Refining a minibinder against a Crp/Fnr family regulator

The surface covered by this minibinder was assembled from distant parts of the target's sequence: a helical stretch near the N-terminus, a central helix, a proline-rich loop and the edge of a helix near the C-terminus. It belonged to a Crp/Fnr family transcriptional regulator from Burkholderiales.

Target sequence: MNADEVESLKSRWRGCVWAYTLSDDEAAALLPQLRFVELAAGQAIWHRGDAAEHWVGMGRGSMKLCTTSASGKPVTFMGQAFSWVGEVELIRDQPRLCDAVALSDAVIIKMPKAAFFHLLETNPAFNRFVMLLLSERVTQSMALTLSDRTLDPVAKVAQSLASLFSPSAFPPRSLELQVSQAELAIYCNMSRPRLNAALRQLEAEGLLELGYQIVTLKQLDALRAYRGAASVDSGSQTRPDTA

Starting binder, 72 residues: MKEELRKKVDKQLNEAIAEKDPDIAGIMFIRAMKNAKNLEDAEEIKEMVAEKVGKGHPYYYYSTVIVEIMRG

This is the structural model for those sequences.
């Protein structure tokens, strides 16, 4: 299970999208610097305040960025499935801003800070990719801020789920997430009844399917761009009030 | 892109789609995309992906990301 998965990932680590930017020589030089680490669900990838020494790829599994409010309530900022995280603190040379925790059993890849900056400074395509990644994170944060301020919980759920498939990801075959609604409610930072209602609305709109402890995204683009029905100016028919 | 390159990409995309191991499939998909020599090639491959798997499939989304990397 564990040793075989790590060795498999070492042979496949170039399957992430940003690795598209690497020459074979660059990839060969980078591989010996990478560390491959197994984590169990709930284990910390890092803690708030830790020195930012690595860029971290989720070769398998998913994670969340989280902290605890002054009152002790858990707060979740963002989750990343199958993607690379932690570049913000590396670029800024600052301690980790929050905790990063595995949501599932995971295999992570740790790229040293020096290797990250070497690529950033010497590989223009990698540099452009990092700019794209940062742009996406800003766009996601703005969208989530807007949905919170306009009290649009359905848009918040749609955008939170879509954010799991970031530009840095290993391309998955399907958009199936095996998670409980309890974990999704924490990830989306809302009550379970509100989460369930939002999920059912999105399912009714054909944007996802709900199964037993499974959520399958059907329309990734539409989820990313989702606005609640109240925010859409439609001059057309509304759905019957019988469902 | 030239017809022989298009045939190569078509075959590689079909192989990635048929591959049962999702991790290997992802690698094969990225290698298919690496055939693009310029933005026009990347745009054409993106359209081929849309035709094969539809715009709702994750591979289409990641083809759009690669096009954005090439745009610059």
């Amino acid at each position: 299970m564990n040793a075989d998965e790590v060795e498999s990932l070492k042979s496949r680590w170039r399957g992430c999208v940003w690795a598209y930017t690497l020459s074979d020589d660059e990839a060969a030089a980078l591989l010996p610097q990478l560390r491959f680490v197994e984590l169990a669900a709930g284990q910390a990838i890092w803690h708030r305040g830790d020195a930012a020494e690595h860029w971290v790829g989720m070769g398998r599994g998913s994670m969340k960025l989280c902290t605890t409010s002054a009152s002790g309530k858990p707060v979740t900022f963002m989750g990343q499935a199958f993607s690379w995280v932690g570049e913000v603190e590396l670029i800024r040379d600052q301690p980790r801003l929050c905790d990063a925790v595995a949501l599932s059993d995971a295999v992570i890849i740790k790229m040293p800070k020096a290797a990250f900056f070497h690529l950033l400074e010497t590989n223009p395509a990698f540099n452009r990719f990092v700019m794209l990644l940062l742009s996406e994170r800003v766009t996601q944060s703005m969208a989530l801020t807007l949905s919170d301020r306009t009290l649009d919980p359905v848009a918040k759920v749609a955008q939170s789920l879509a954010s799991l498939f970031s530009p840095s990801a290993f391309p998955p075959r399907s958009l199936e997430l095996q998670v409980s609604q309890a974990e999704l409610a924490i990830y989306c930072n809302m009550s379970r009844p509100r989460l369930n209602a939002a999920l059912r609305q999105l399912e009714a709109e054909g944007l996802l399917e709900l199964g037993y402890q499974i959520v399958t995204l059907k329309q990734l683009d539409a989820l990313r761009a989702y606005r609640g029905a109240a925010s859409v100016d439609s001059g057309s028919q509304t759905r019957p009030d019988t469902a | 892109m030239k017809e022989e390159l298009r045939k190569k990409v078509d075959k590689q995309l079909n192989e990635a789609i048929a591959e049962k191991d999702p991790d290997i499939a992802g690698i094969m998909f990225i290698r298919a995309m690496k055939n693009a020599k310029n933005l026009e090639d990347a745009e054409e491959i993106k359209e081929m992906v849309a035709e094969k798997v539809g715009k709702g499939h994750p591979y289409y989304y990641y083809s759009t990301v690669i096009v954005e990397i090439m745009r610059g």

All structures and binding outcomes here were predicted by a model, and none was measured in an experiment. The starting binder met the target mainly through its second and fourth helices. Each candidate added one or two replacements to the best design so far, called the baseline, and was compared with it.

The first candidate, I30Q, was predicted to bind more tightly. In helix 2 of the binder, Ile30 had rested against the target's Val17 and Pro171. Glutamine instead lay against target Tyr20 and hydrogen-bonded to the backbone of Arg14, Cys16 and Tyr20. Its amide probably helped by satisfying backbone groups that a hydrocarbon cannot. Nearby contacts also rearranged, with binder Asp21 gaining a salt bridge to target Arg12. This candidate became the baseline.

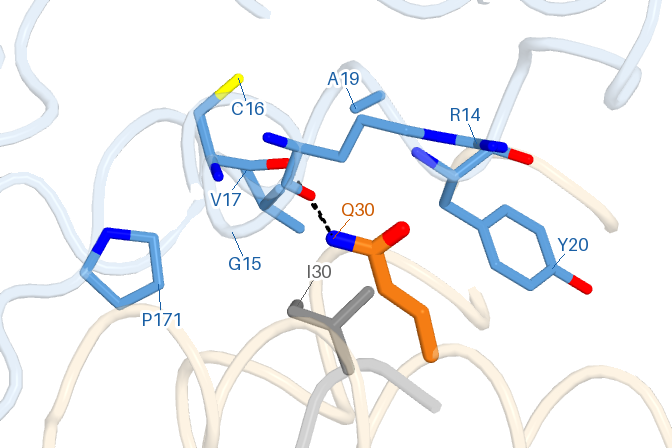
I30Q, with the old side chain in gray, the new one in orange and target residues including Arg14, Cys16, Val17 and Tyr20 in blue. Only one of the repeated predictions is pictured each time, with dashes for its possible hydrogen bonds; the description keeps to bonds found in a majority of the models.

Y62I, in helix 4, was computed to be unfavorable. Isoleucine still touched the target's Val17 and Pro171, but the tyrosine's hydrogen bond to the backbone of target Gly15 was gone. Nonpolar contact alone seemed insufficient here, and Tyr62 stayed.

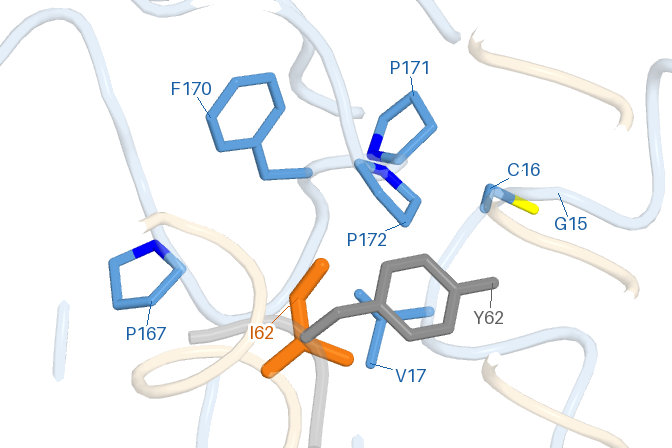
Y62I beside target residues Gly15, Val17 and Pro171.

With E68K, predicted binding was weaker. Both side chains at this helix 4 position leaned on target Leu132, but the hydrogen bond from the binder's backbone to target Arg128 disappeared, as did some more distant contacts. A positive charge near that arginine may have been unwelcome. The baseline kept its glutamate.

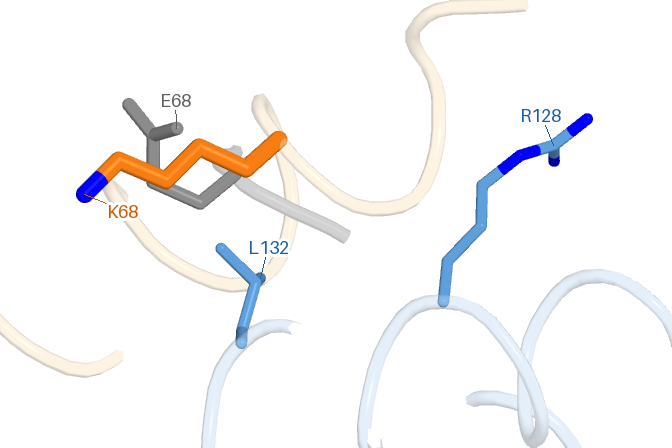
E68K with target residues Arg128 and Leu132.

V65I was predicted to destabilize the complex and was dropped. Valine in helix 4 had fitted against the target's Val17, Phe129 and Ser168, and isoleucine exchanged Ser168 for Pro167. Among other shifts, binder Gln30 lost its hydrogen bond to target Tyr20, suggesting that the extra bulk nudged the binder out of its seat.

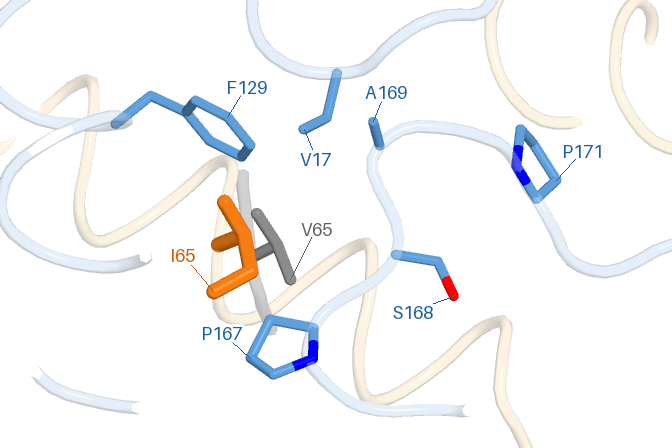
V65I among target residues Val17, Phe129, Pro167 and Ser168.

The replacement D21N, in the loop before helix 2, was predicted to be damaging. Aspartate had formed a salt bridge with target Arg12, whereas asparagine, similar in shape but neutral, found no lasting partner. Binder Gln30 also lost part of its hydrogen bonding. The charge probably helped anchor this edge of the interface, and Asp21 was retained.

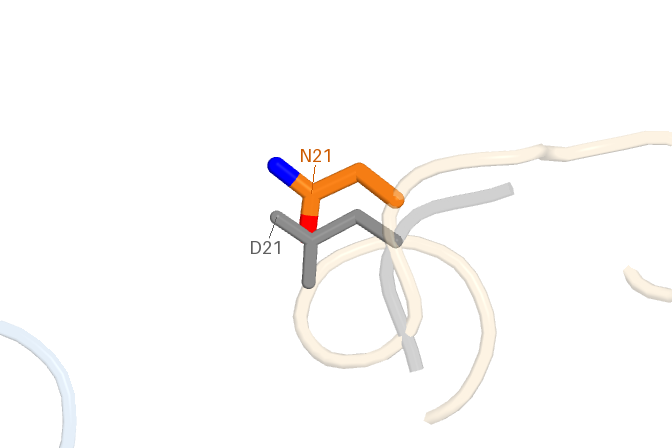
D21N, with the old binder laid onto the new pose and no target residue near enough to draw.

R6K/M70R was predicted to be advantageous, and both replacements were carried forward. Position 6 in helix 1 had no consistent target contact before or after. Near the end of helix 4, Met70 had only grazed target Tyr20, while arginine lay against it and formed a hydrogen bond. That offered a plausible explanation, but neither replacement was tried alone, so the gain belonged to the pair.

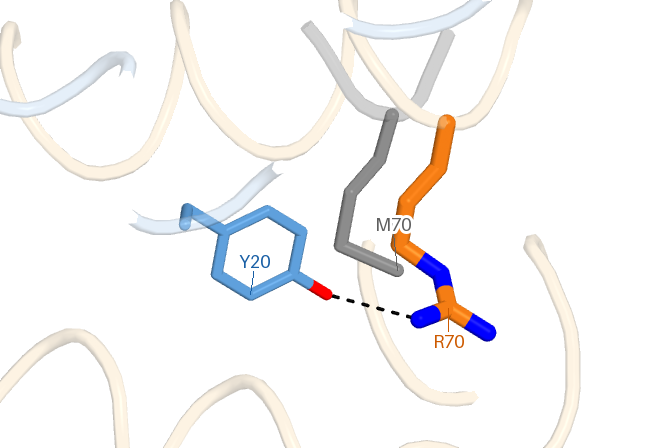
M70R next to target Tyr20.

A candidate carrying N35E was predicted to bind more weakly and was set aside. Neither asparagine nor glutamate at this helix 2 position engaged the target steadily, so the contacts did not explain the result.

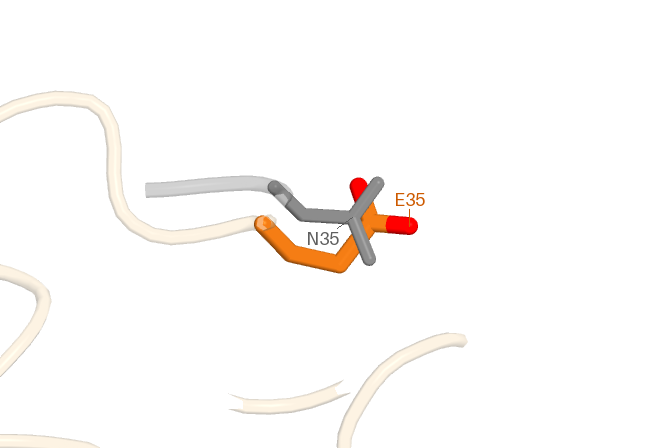
N35E, with no target residue close enough to be shown.

Q30I, which restored the starting residue, was computed to be strongly unfavorable. Isoleucine made nonpolar contact with the target's Gly15, Val17 and Tyr20, and some of the starting design's contacts returned elsewhere. These apparently could not make up for glutamine's hydrogen bonds to the target backbone. Gln30 remained.

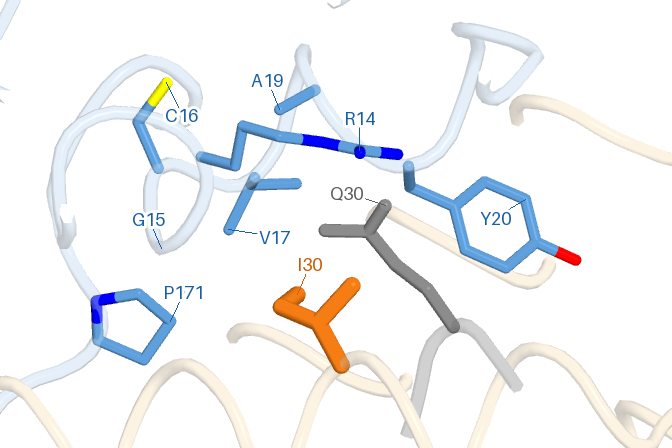
Q30I against the target stretch that includes Arg14, Gly15, Cys16, Val17 and Tyr20.

Predicted binding was much weaker with K34S. The lysine in helix 2 had run alongside target Tyr20 and hydrogen-bonded to its backbone. Serine still touched the tyrosine but lost the bond, probably for lack of reach. Binder Gln30 also lost its bond to Tyr20, and binder Ile69 parted from target Thr21. The lysine was kept.

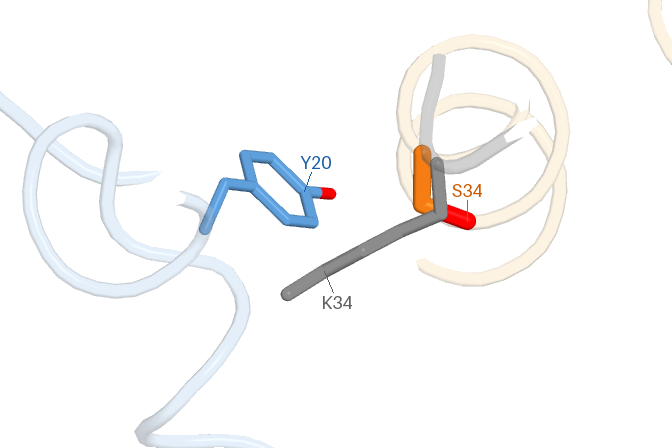
K34S near target Tyr20, with the old binder laid onto the new pose.

M33F was predicted to stabilize the complex. Methionine and phenylalanine both reached from helix 2 to target Tyr20, but the rigid aromatic ring may have matched it better. Binder Val65 also gained contact with the target loop at Ser168, Ala169 and Pro171, although Gln30 gave up its hydrogen bond to Tyr20. This design became the new baseline.

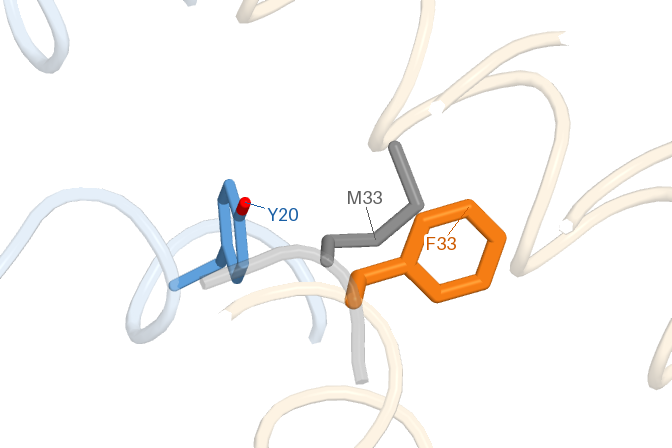
M33F alongside target Tyr20.

The pair K34V/I69W was predicted to be severely damaging and was discarded. In the baseline, Lys34 lay against target Tyr20, and Ile69 in helix 4 sat against target Thr21 and Phe129. The candidate could not be placed reliably on the target, so there were no new contacts to interpret. Tryptophan may have been too large, but its effect could not be separated from that of the valine.

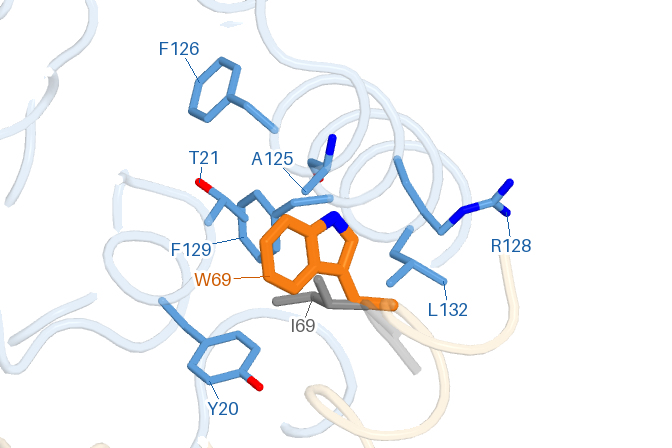
I69W laid onto the earlier design's pose, among target residues Thr21, Ala125, Arg128 and Phe129.

Q30I, tried again with Phe33 in place, was predicted to bind more weakly. Isoleucine preserved the contact with target Tyr20 but could not hydrogen-bond to the backbone of Arg14 and Cys16, and binder Val65 slipped off the proline-rich loop. Glutamine stayed, having been favored in each background where the two were compared.

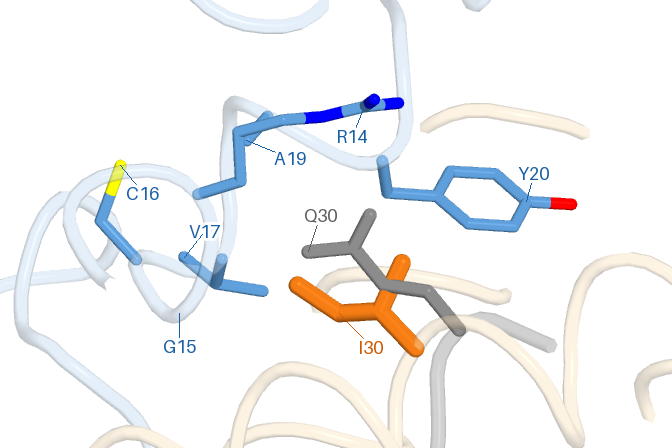
Q30I with target residues Arg14, Cys16 and Tyr20.

On its own, K34V was predicted to destabilize the complex greatly. The short, branched valine hardly reached target Tyr20, and binder Val65 again lost its loop contacts. Lysine was preferred and retained despite lying near the like charge of target Arg14. Together with the serine result, this suggested a need for a long side chain, though lysine's greater tendency to form helices may also have counted.

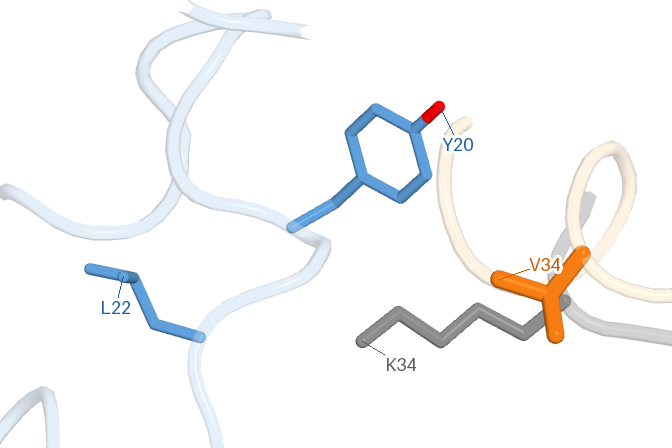
K34V near target residues Tyr20 and Leu22.

E68M was computed to be unfavorable and was not adopted. Methionine touched target Leu132 just as glutamate had, leaving no clear cause in the contacts. Since both a positive and a neutral replacement fared worse, the negative charge may have been useful near target Arg128.

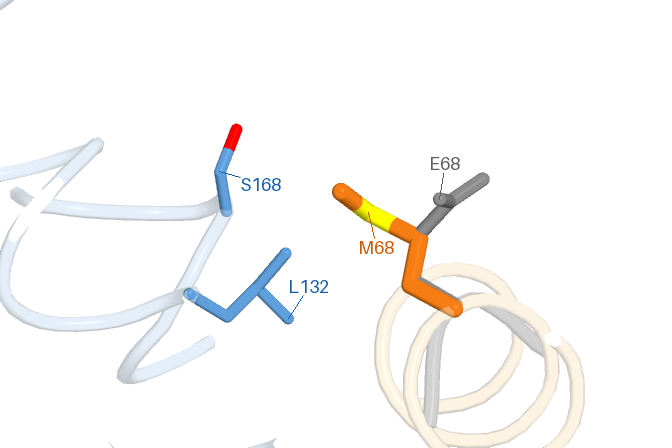
E68M with target residues Leu132 and Ser168.

For I69D, predicted binding was far weaker, and the baseline stood. Isoleucine had nestled against the target's Thr21 and Phe129, whereas the aspartate version yielded no trustworthy arrangement of the complex. Burying a carboxylate against a largely nonpolar patch is costly, which was the likely cause.

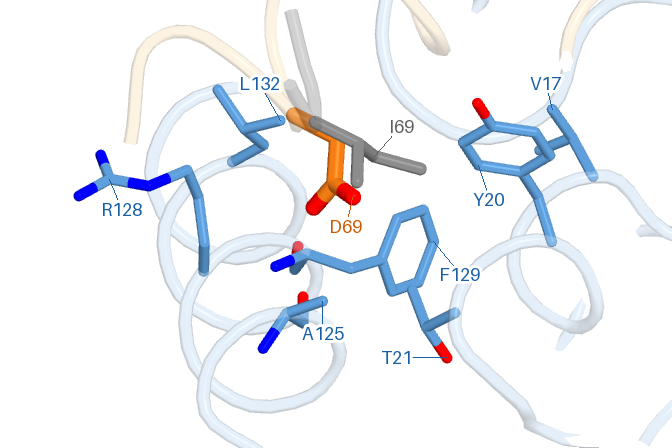
I69D laid onto the earlier design's pose, with target residues Thr21, Arg128 and Phe129.

Y61H/I69T, both in helix 4, was predicted to be highly damaging. Tyr61 had spanned the target's Pro167, Pro171, Pro172 and Leu220 and hydrogen-bonded to Asp221, while histidine reached only Pro167. Threonine at 69 kept target Phe129 but lost Thr21, and binder Val65 and Arg70 shed contacts too. Either smaller side chain could have been responsible, and neither was kept.

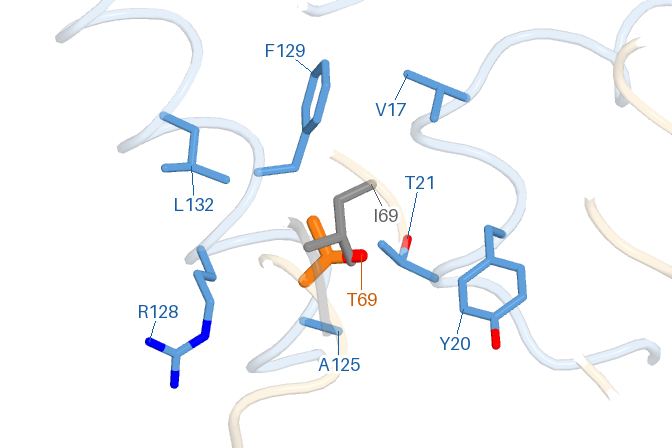
I69T among target residues Tyr20, Thr21 and Phe129.

The best design overall was therefore R6K/I30Q/M33F/M70R, which had a confidently modelled interface and was predicted to bind much more tightly than the starting binder.

Final binder: MKEELKKKVDKQLNEAIAEKDPDIAGIMFQRAFKNAKNLEDAEEIKEMVAEKVGKGHPYYYYSTVIVEIRRG

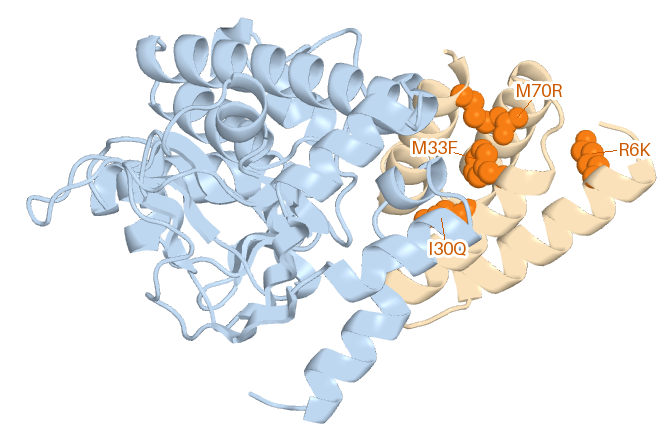
The whole final complex, with the target in pale blue, the binder in pale orange and side chains that differ from the start as orange spheres.

Against this target, the predictions favored a binder that surrounded Tyr20 and hydrogen-bonded to the backbone just before it. On binder helix 2, that meant a glutamine amide at 30, an aromatic ring at 33 and a long lysine at 34. Helix 4 added Tyr62 for another backbone bond and Arg70 beside the target tyrosine, although the arginine was only assessed in a pair.

Elsewhere, the predictions favored compact nonpolar side chains facing target Phe129, with valine at binder position 65 and isoleucine at 69, and acidic residues at 21 and 68 near target arginines. Binder Tyr61 covered the proline-rich loop, though its contribution was never isolated. They argued against removing hydrogen-bonding groups at 30 or 62, shortening 34, enlarging 65, giving up either acidic residue, or placing a negative charge at 35 or, especially, at 69.